The target was a DUF493 domain-containing protein from unclassified Candidatus Omnitrophota, possibly a single domain of it.

Target sequence: MSERLPSVPKLQFPIICHYRIIAVNRNEISVDIESVLKKFEVKTKLQDGNKSNKSNYLSFGVDINVKSKEEMCKVNSDLLNVEGVKMVL

Starting nanobody (VHH) binder, numbered sequentially along the chain: EVQLVESGGGLVQAGGSLRLFCAASGFTLSTAFTAWLRQAPGKRREWVALIMDDGDTLYADSVKDRFTISRDNAKNTVSLQMNSLKPEDTAIYFCARESYGPLALWGQGTQVTVSS

Predicted complex (target, then binder):
């Protein structure tokens, strides 16, 4: 089962999806995430978010213009395949 | 069956505090991250706080230093202590779980209303 999608009444594509990416705090994590994002229509630059309280994780924000349900699923799966990405909200 | 149930919502005056609870059944919260999210009328659902399986925590900028997420492994619950509440914190609050298997469901949510 895929992750939870935005809960607006029904999805009419294209839509801008607001993603929160939680990943381990390792060297080049943002570069690896950005490499995946090159495949999609990014509307905002990957924003450096907050470090976790113990600094083990980083939070990133990005807005993507998603053109179909299939692409929505692909965004999530491709991001989760990056080593160190723990969740995509 | 895997289930998440939120509780602790209510009506509170600005500057007040509430403590929300997320109770899990059918799985152990200490083996997965738990998130709090919220949705205000007419707005998209947004994340609020996370507690990871190793106990580390993250917060949205809008709630940092006012909200505290914590986990009670003995009670298999996650809580969200909300202090210094503002009218813009008014929302339905949901807890959610993601794990290596199918994503755990969102609960029905608990309404938090902050007046004046």
């Amino acid at each position: 089962m895929s992750e939870r999608l935005p809960s607006v009444p029904k999805l009419q594509f294209p839509i801008i999806c607001h993603y929160r990416i939680i990943a381990v705090n390792r060297n080049e994590i943002s570069v690896d995430i950005e490499s995946v994002l090159k495949k999609f229509e990014v509307k905002t630059k990957l924003q450096d978010g907050n470090k976790s309280n113990k600094s083990n994780y980083l939070s990133f924000g990005v807005d993507i213009n998603v053109k179909s349900k299939e692409e929505m699923c692909k965004v999530n799966s491709d991001l989760l395949n990056v080593e160190g990405v723990k969740m995509v909200l | 069956e895997v289930q998440l149930v939120e509780s602790g919502g209510g009506l509170v005056q600005a500057g007040g505090s509430l403590r929300l609870f997320c109770a899990a059944s059918g799985f152990t919260l200490s083996t997965a991250f738990t998130a709090w999210l919220r949705q205000a009328p007419g707005k998209r659902r947004e994340w609020v706080a996370l507690i990871m399986d190793d106990g580390d925590t993250l917060y949205a900028d809008s709630v940092k230093d006012r909200f505290t997420i914590s986990r009670d492994n003995a009670k298999n619950t996650v809580s969200l202590q909300m202090n210094s509440l503002k009218p813009e914190d008014t929302a339905i609050y949901f807890c959610a779980r993601e794990s290596y298997g199918p994503l755990a469901l969102w609960g029905q949510g608990t309404q938090v209303t902050v007046s004046s």

Nothing here was measured: all structures and binding outcomes are computed predictions.

## Variant 1

D54->W/E98->R gave a predicted loss against the starting design. In the binder's CDR2, D54 had hydrogen-bonded to target Y57 and rested against it, whereas W54 formed a backbone hydrogen bond with target K54. In CDR3, R98 contacted target M87 and hydrogen-bonded to the backbone of target K86. The pose shifted, and losing the polar link to Y57 may have outweighed these additions. The starting design remained the current lead.

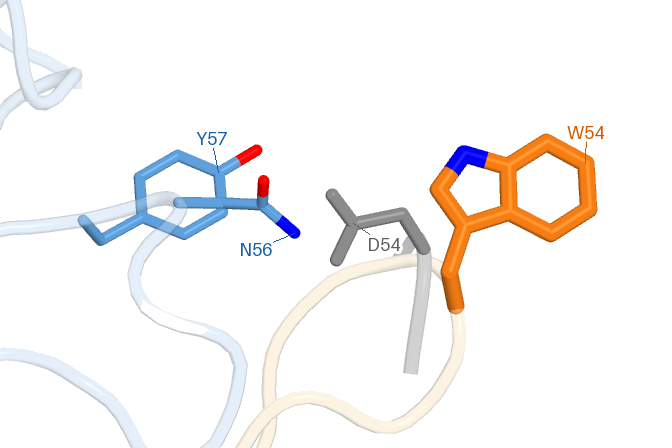
D54->W near target N56 and Y57, with the old side chain in gray, the new one in orange and target residues in blue. In every panel, a dashed line is a polar contact in that particular model; the discussion ignores those that don't recur across predictions.

## Variant 2

D56->K/E98->F produced a large predicted loss. Binder D56 had hydrogen-bonded to target S52 and to the backbone of target N53, K54 and N56. Lysine, longer and unable to accept such bonds through its side chain, only grazed N53. The pose moved, and neighboring CDR2 hydrogen bonds disappeared. Binder F98 reached target M87 and L89, so the disrupted loop network was the likelier cause.

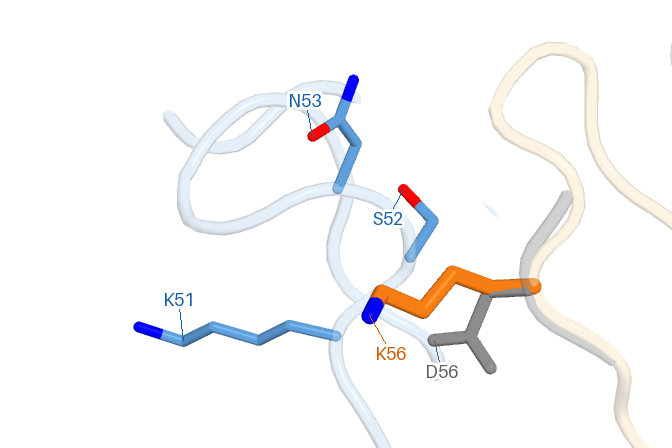
D56->K near target K51, S52 and N53, with the old binder overlaid on the new pose.

## Variant 3

A large predicted loss followed T57->K/L58->H/E98->Y. No reliable binding arrangement was obtained. In the current lead, binder T57 had shared a backbone hydrogen bond with target N53, and binder L58 had lain against target I22, S52 and Y57. Polar histidine may have suited that partly hydrophobic site poorly, but the substitutions could not be assessed separately.

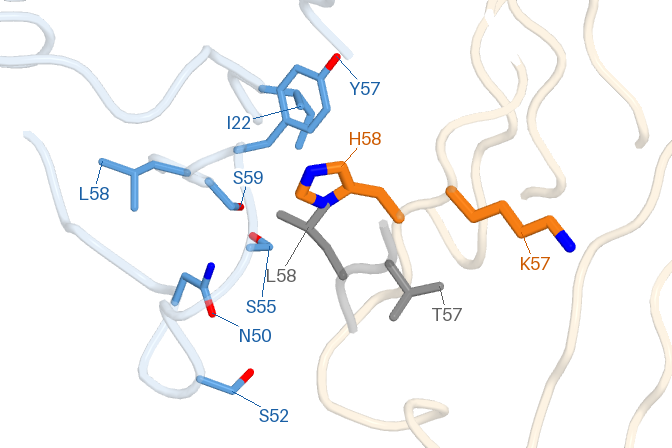
L58->H and T57->K near target I22, N50, S52 and Y57.

## Variant 4

E98->M brought a predicted gain and became the current lead. Glutamate at this CDR3 position had only brushed target M87, while methionine lay against both M87 and L89. A flexible, nonpolar side chain plausibly suited these hydrophobic strand residues in this background, although an accompanying shift in pose may also have contributed.

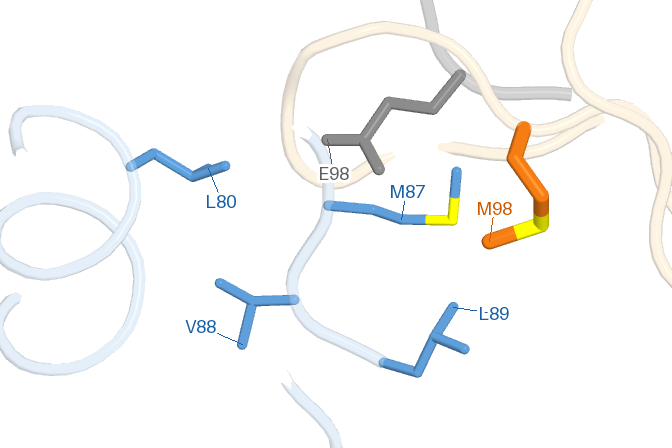
E98->M near target L80, M87, V88 and L89.

## Variant 5

L103->I left predicted binding essentially unchanged and was not kept. Neither side chain at this CDR3 position made persistent contact with the target, so the exchange of isomers had little to alter.

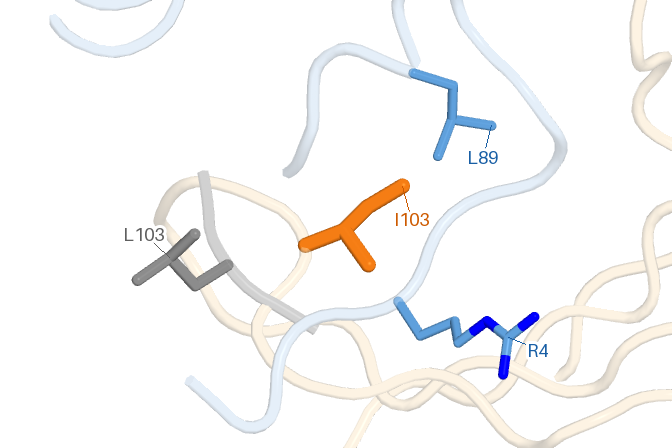
L103->I near target R4 and L89.

## Variant 6

F33->W/D56->E resulted in a large predicted loss. The complex could not be modelled with confidence. In the binder's CDR1, F33 had rested on target K86 and M87, where tryptophan may have been too bulky. Glutamate preserved the charge of binder D56, but its extra methylene may have misplaced the carboxylate within the target's S52–N56 loop. Either substitution could have been responsible.

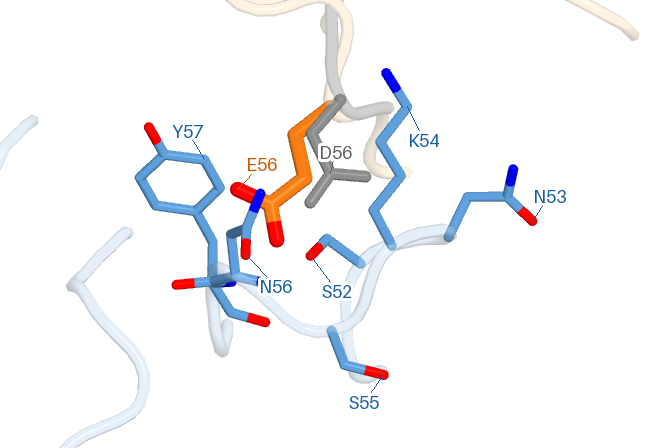
D56->E near the target loop S52–N56 and Y57, with the variant overlaid on the earlier design's pose.

## Variant 7

The outcome for D56->S/Y100->P was a predicted loss. Binder S56 touched target S55 but made none of the aspartate's hydrogen bonds, and the bond from binder D54 to target Y57 also vanished. In CDR3, proline retained little of the contact between Y100 and target K86. Serine was probably too short to organize the loop contacts, though proline may have shared the cost.

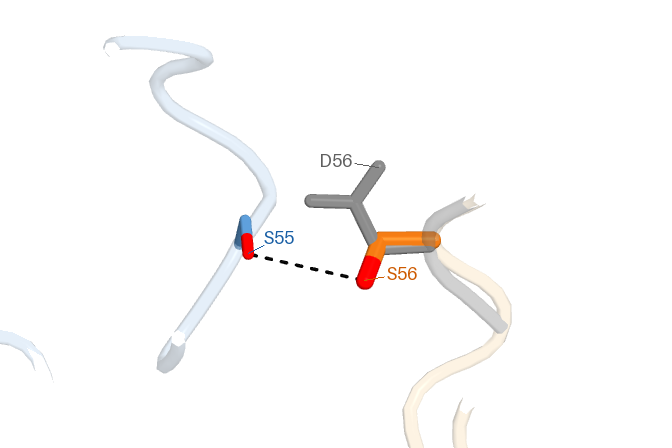
D56->S near target S55, with the old binder overlaid on the new pose.

## Variant 8

F33->Y/L58->W/L103->H led to a large predicted loss. Binder Y33 retained contact with target K86 and M87, and H103 remained disengaged. The clearest change was at binder position 58, where tryptophan met target S52 and S59 but gave up leucine's contacts with target I22 and Y57. Binder Y59 and D61 also lost their hydrogen bonds to target N50, suggesting that the large ring displaced this stretch.

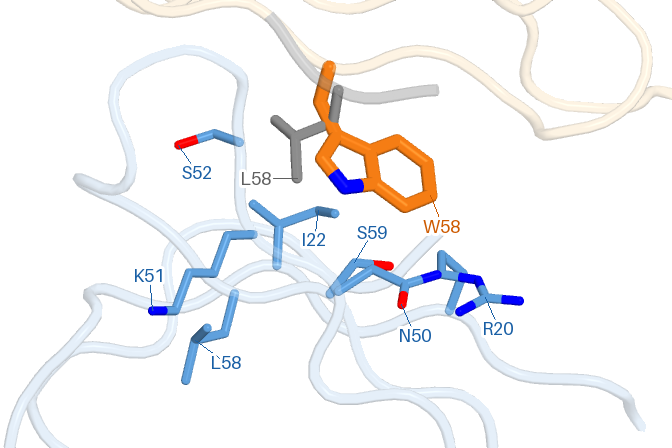
L58->W near target I22, N50, S52 and S59.

## Variant 9

D53->E/Y59->N/Y100->F made no appreciable predicted difference, and the current lead was retained. Binder E53 and F100 had no stable target contacts, whereas their predecessors had grazed target Y57 and rested on target K86, respectively. Binder N59 lost the backbone hydrogen bond to target N50, and binder M52 left target I22. These contacts appeared dispensable in this combination.

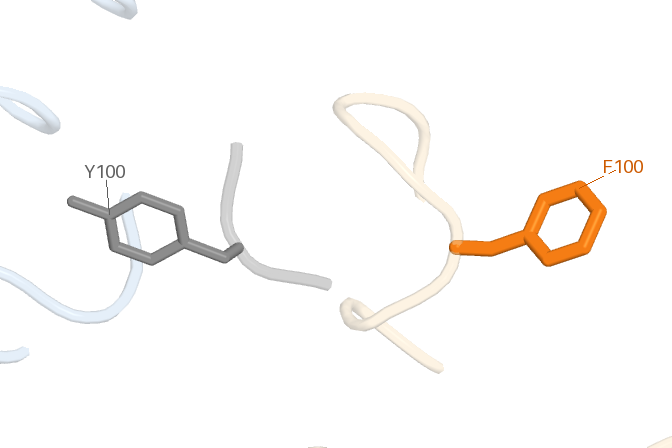
Y100->F, with the old binder overlaid on the new pose and no target residue close enough to be drawn.

## Variant 10

L50->Y incurred a predicted loss. This CDR2 leucine had contacted target I22 and M87. Tyrosine kept both and extended to target L89, but the binder's framework residue W47 lost its own contact with L89. The larger ring therefore seemed to compete with a neighbor for surface that was already covered.

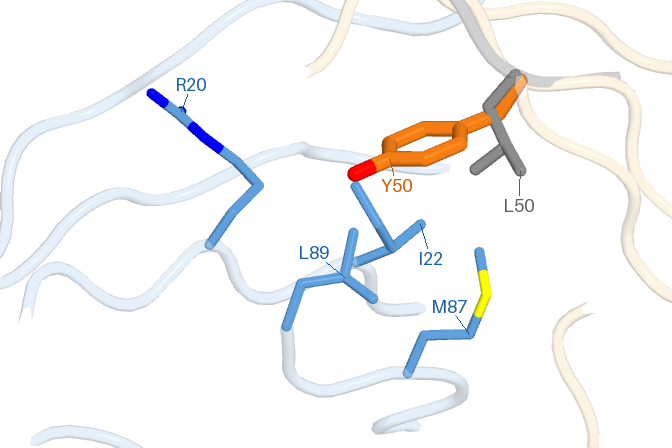
L50->Y near target R20, I22, M87 and L89.

## Variant 11

P102->L yielded a predicted gain and was adopted as the current lead. Proline at this CDR3 position had made no lasting target contact, whereas leucine lay against target helix residues N76 and L80. Binder G101 also acquired a backbone-to-backbone hydrogen bond with target strand residue V88. Leucine probably supplied useful hydrophobic surface, and removing proline's rigid ring may have let the loop settle against the strand.

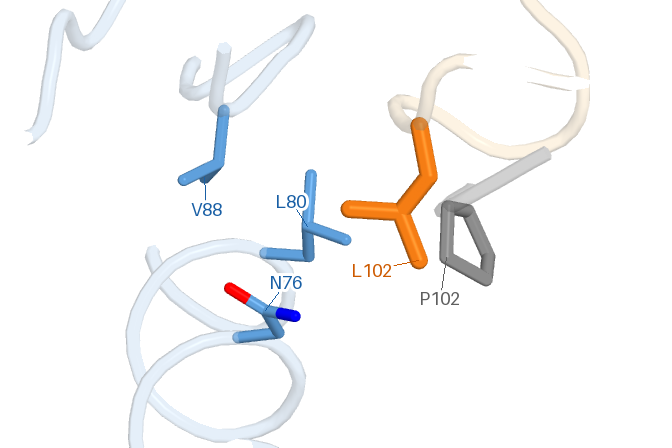
P102->L near target N76, L80 and V88.

## Variant 12

Y100->G was predicted to be neutral and was not carried forward. In the current lead, binder Y100 had only marginal contact with target L80, as did the glycine that replaced it. The aromatic ring apparently contributed little.

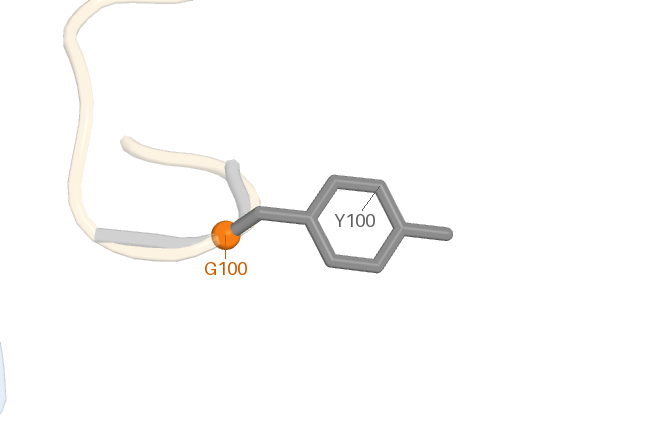
Y100->G, with no target residue close enough to be drawn.

## Variant 13

With D53->L, predicted binding stayed about level, and the current lead stood. Binder D53 had only skimmed target Y57, and leucine found no consistent partner. Binder F33 lost contact with target K86 at no evident net cost. Position 53 appeared too peripheral for its charge to matter much.

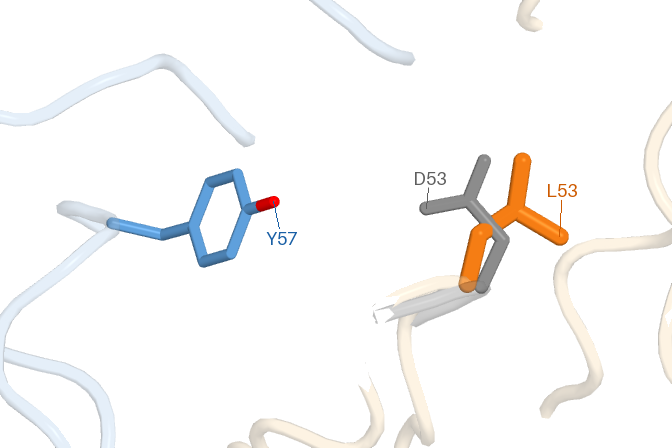
D53->L near target Y57.

## Variant 14

M52->I caused a large predicted loss. This CDR2 methionine had spanned target I22, Y57, K86 and M87, but isoleucine reached only Y57. Binder D54 also stopped resting against Y57, while gaining a backbone hydrogen bond with target K54. Hydrophobicity alone was apparently insufficient, as the shorter, β-branched side chain lacked methionine's reach and flexibility.

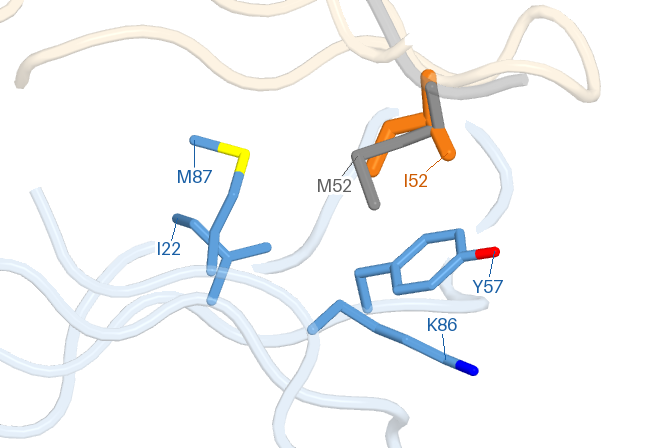
M52->I near target I22, Y57, K86 and M87.

## Variant 15

L50->W/T57->L registered a predicted loss. Binder L57 preserved the backbone hydrogen bond to target N53 and added nonpolar contact with it. Binder W50 extended beyond target I22 and M87 to R20 and L89, but binder W47 lost target R20, and binder L58 moved from target Y57 toward N50 and K51. As with tyrosine, an aromatic ring at position 50 seemed to crowd its neighbors, although it was not tested alone here.

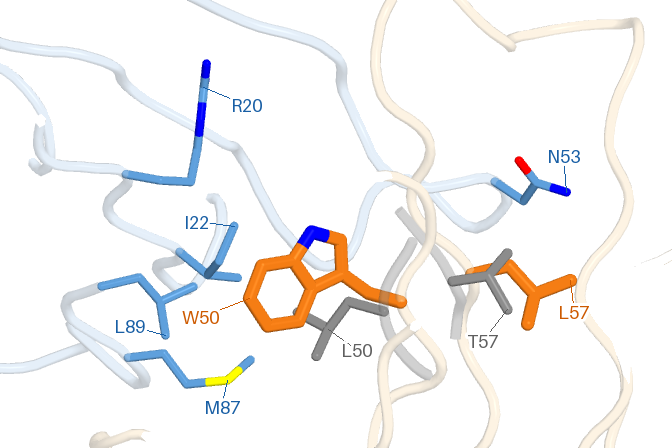
L50->W and T57->L near target R20, I22, N53, M87 and L89.

## Variant 16

F33->P/D53->T/Y100->G delivered a predicted gain and became the current lead. Binder P33 kept phenylalanine's contact with target M87 but not with K86. Binder T53 lost a faint contact with target Y57, and G100 still only grazed target L80. The contacts did not explain the gain. Proline may have stiffened CDR1, and Y100->G alone had been neutral, but the contribution of proline was not isolated.

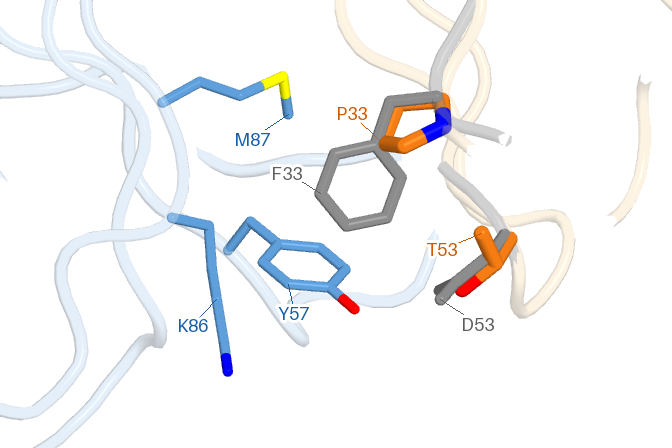
F33->P and D53->T near target Y57, K86 and M87.

## Variant 17

T34->V/M98->E gave a predicted gain, and both substitutions were kept. Binder position 34, in CDR1, had no regular target contact before or after. The restored binder E98 lay against target M87 without reaching L89, while binder L103 gained contact with M87 and binder M52 lost it. The earlier advantage of methionine at 98 may have depended on the previous CDR3 sequence, or valine may have helped indirectly. The contacts did not settle this.

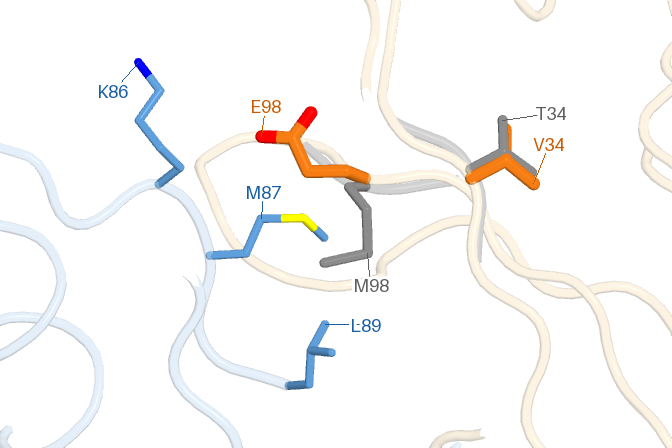
M98->E and T34->V near target K86, M87 and L89.

## Variant 18

G55->S produced neither a clear predicted gain nor a loss and was not retained. Both glycine and serine at this CDR2 position made only glancing contact with target K54, and the added hydroxyl found no hydrogen-bond partner on the target.

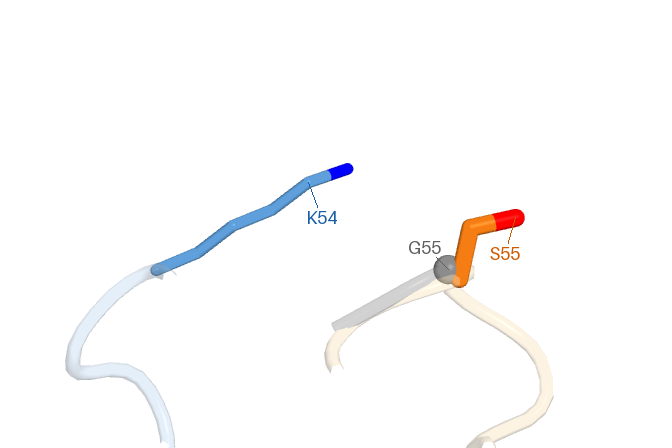
G55->S near target K54.

## Resulting design

The best design was variant 17, which showed a large predicted gain over the start and a confidently modelled interface. It carried F33->P/T34->V/D53->T/Y100->G/P102->L, with position 98 back at its original glutamate.

Final sequence: EVQLVESGGGLVQAGGSLRLFCAASGFTLSTAPVAWLRQAPGKRREWVALIMTDGDTLYADSVKDRFTISRDNAKNTVSLQMNSLKPEDTAIYFCARESGGLLALWGQGTQVTVSS

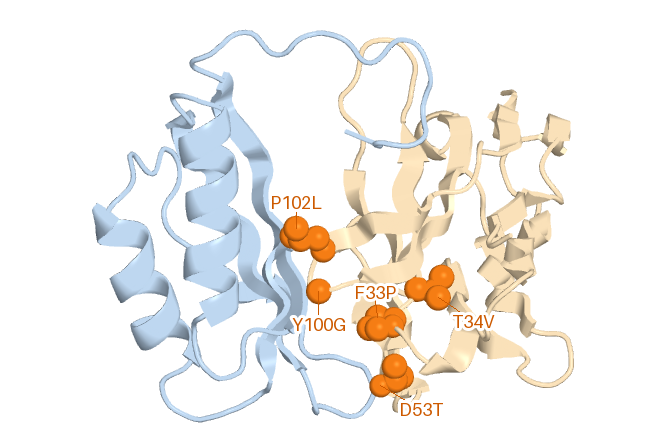
The whole final complex, with the target in pale blue, the binder in pale orange and side chains that differ from the start as orange spheres.

## What the predictions favored

At the target's S52–N56 loop and adjacent Y57, the predictions favored short polar side chains. Binder D56 hydrogen-bonded to the loop and D54 to target N56 and Y57, supported by the backbone bond between binder T57 and target N53. Every variant replacing either aspartate showed a predicted loss, although each also carried another substitution.

Over target I22, Y57 and M87, they favored aliphatic side chains of the right shape: leucine at binder positions 50 and 58, and flexible methionine at 52. Binder P33 was sufficient to maintain contact with M87. The binder framework completed this surface, with W47 against target R20 and L89, and with R44 and D61 hydrogen-bonded to target H18 and N50, respectively.

In CDR3, they favored leucine at 102 against target N76, L80 and V88, together with the backbone bond from binder G101 to V88. Binder L103 came to cover target M87 and L89. The preference at binder position 98 appeared to depend on context, while positions 53, 55 and 100 tolerated some change.

The predictions argued against aromatic rings at binder positions 50 and 58, isoleucine at 52, and altering the length or charge of D56. Added bulk tended to displace existing contacts, whereas extending a nonpolar side chain onto uncovered target surface brought a predicted gain.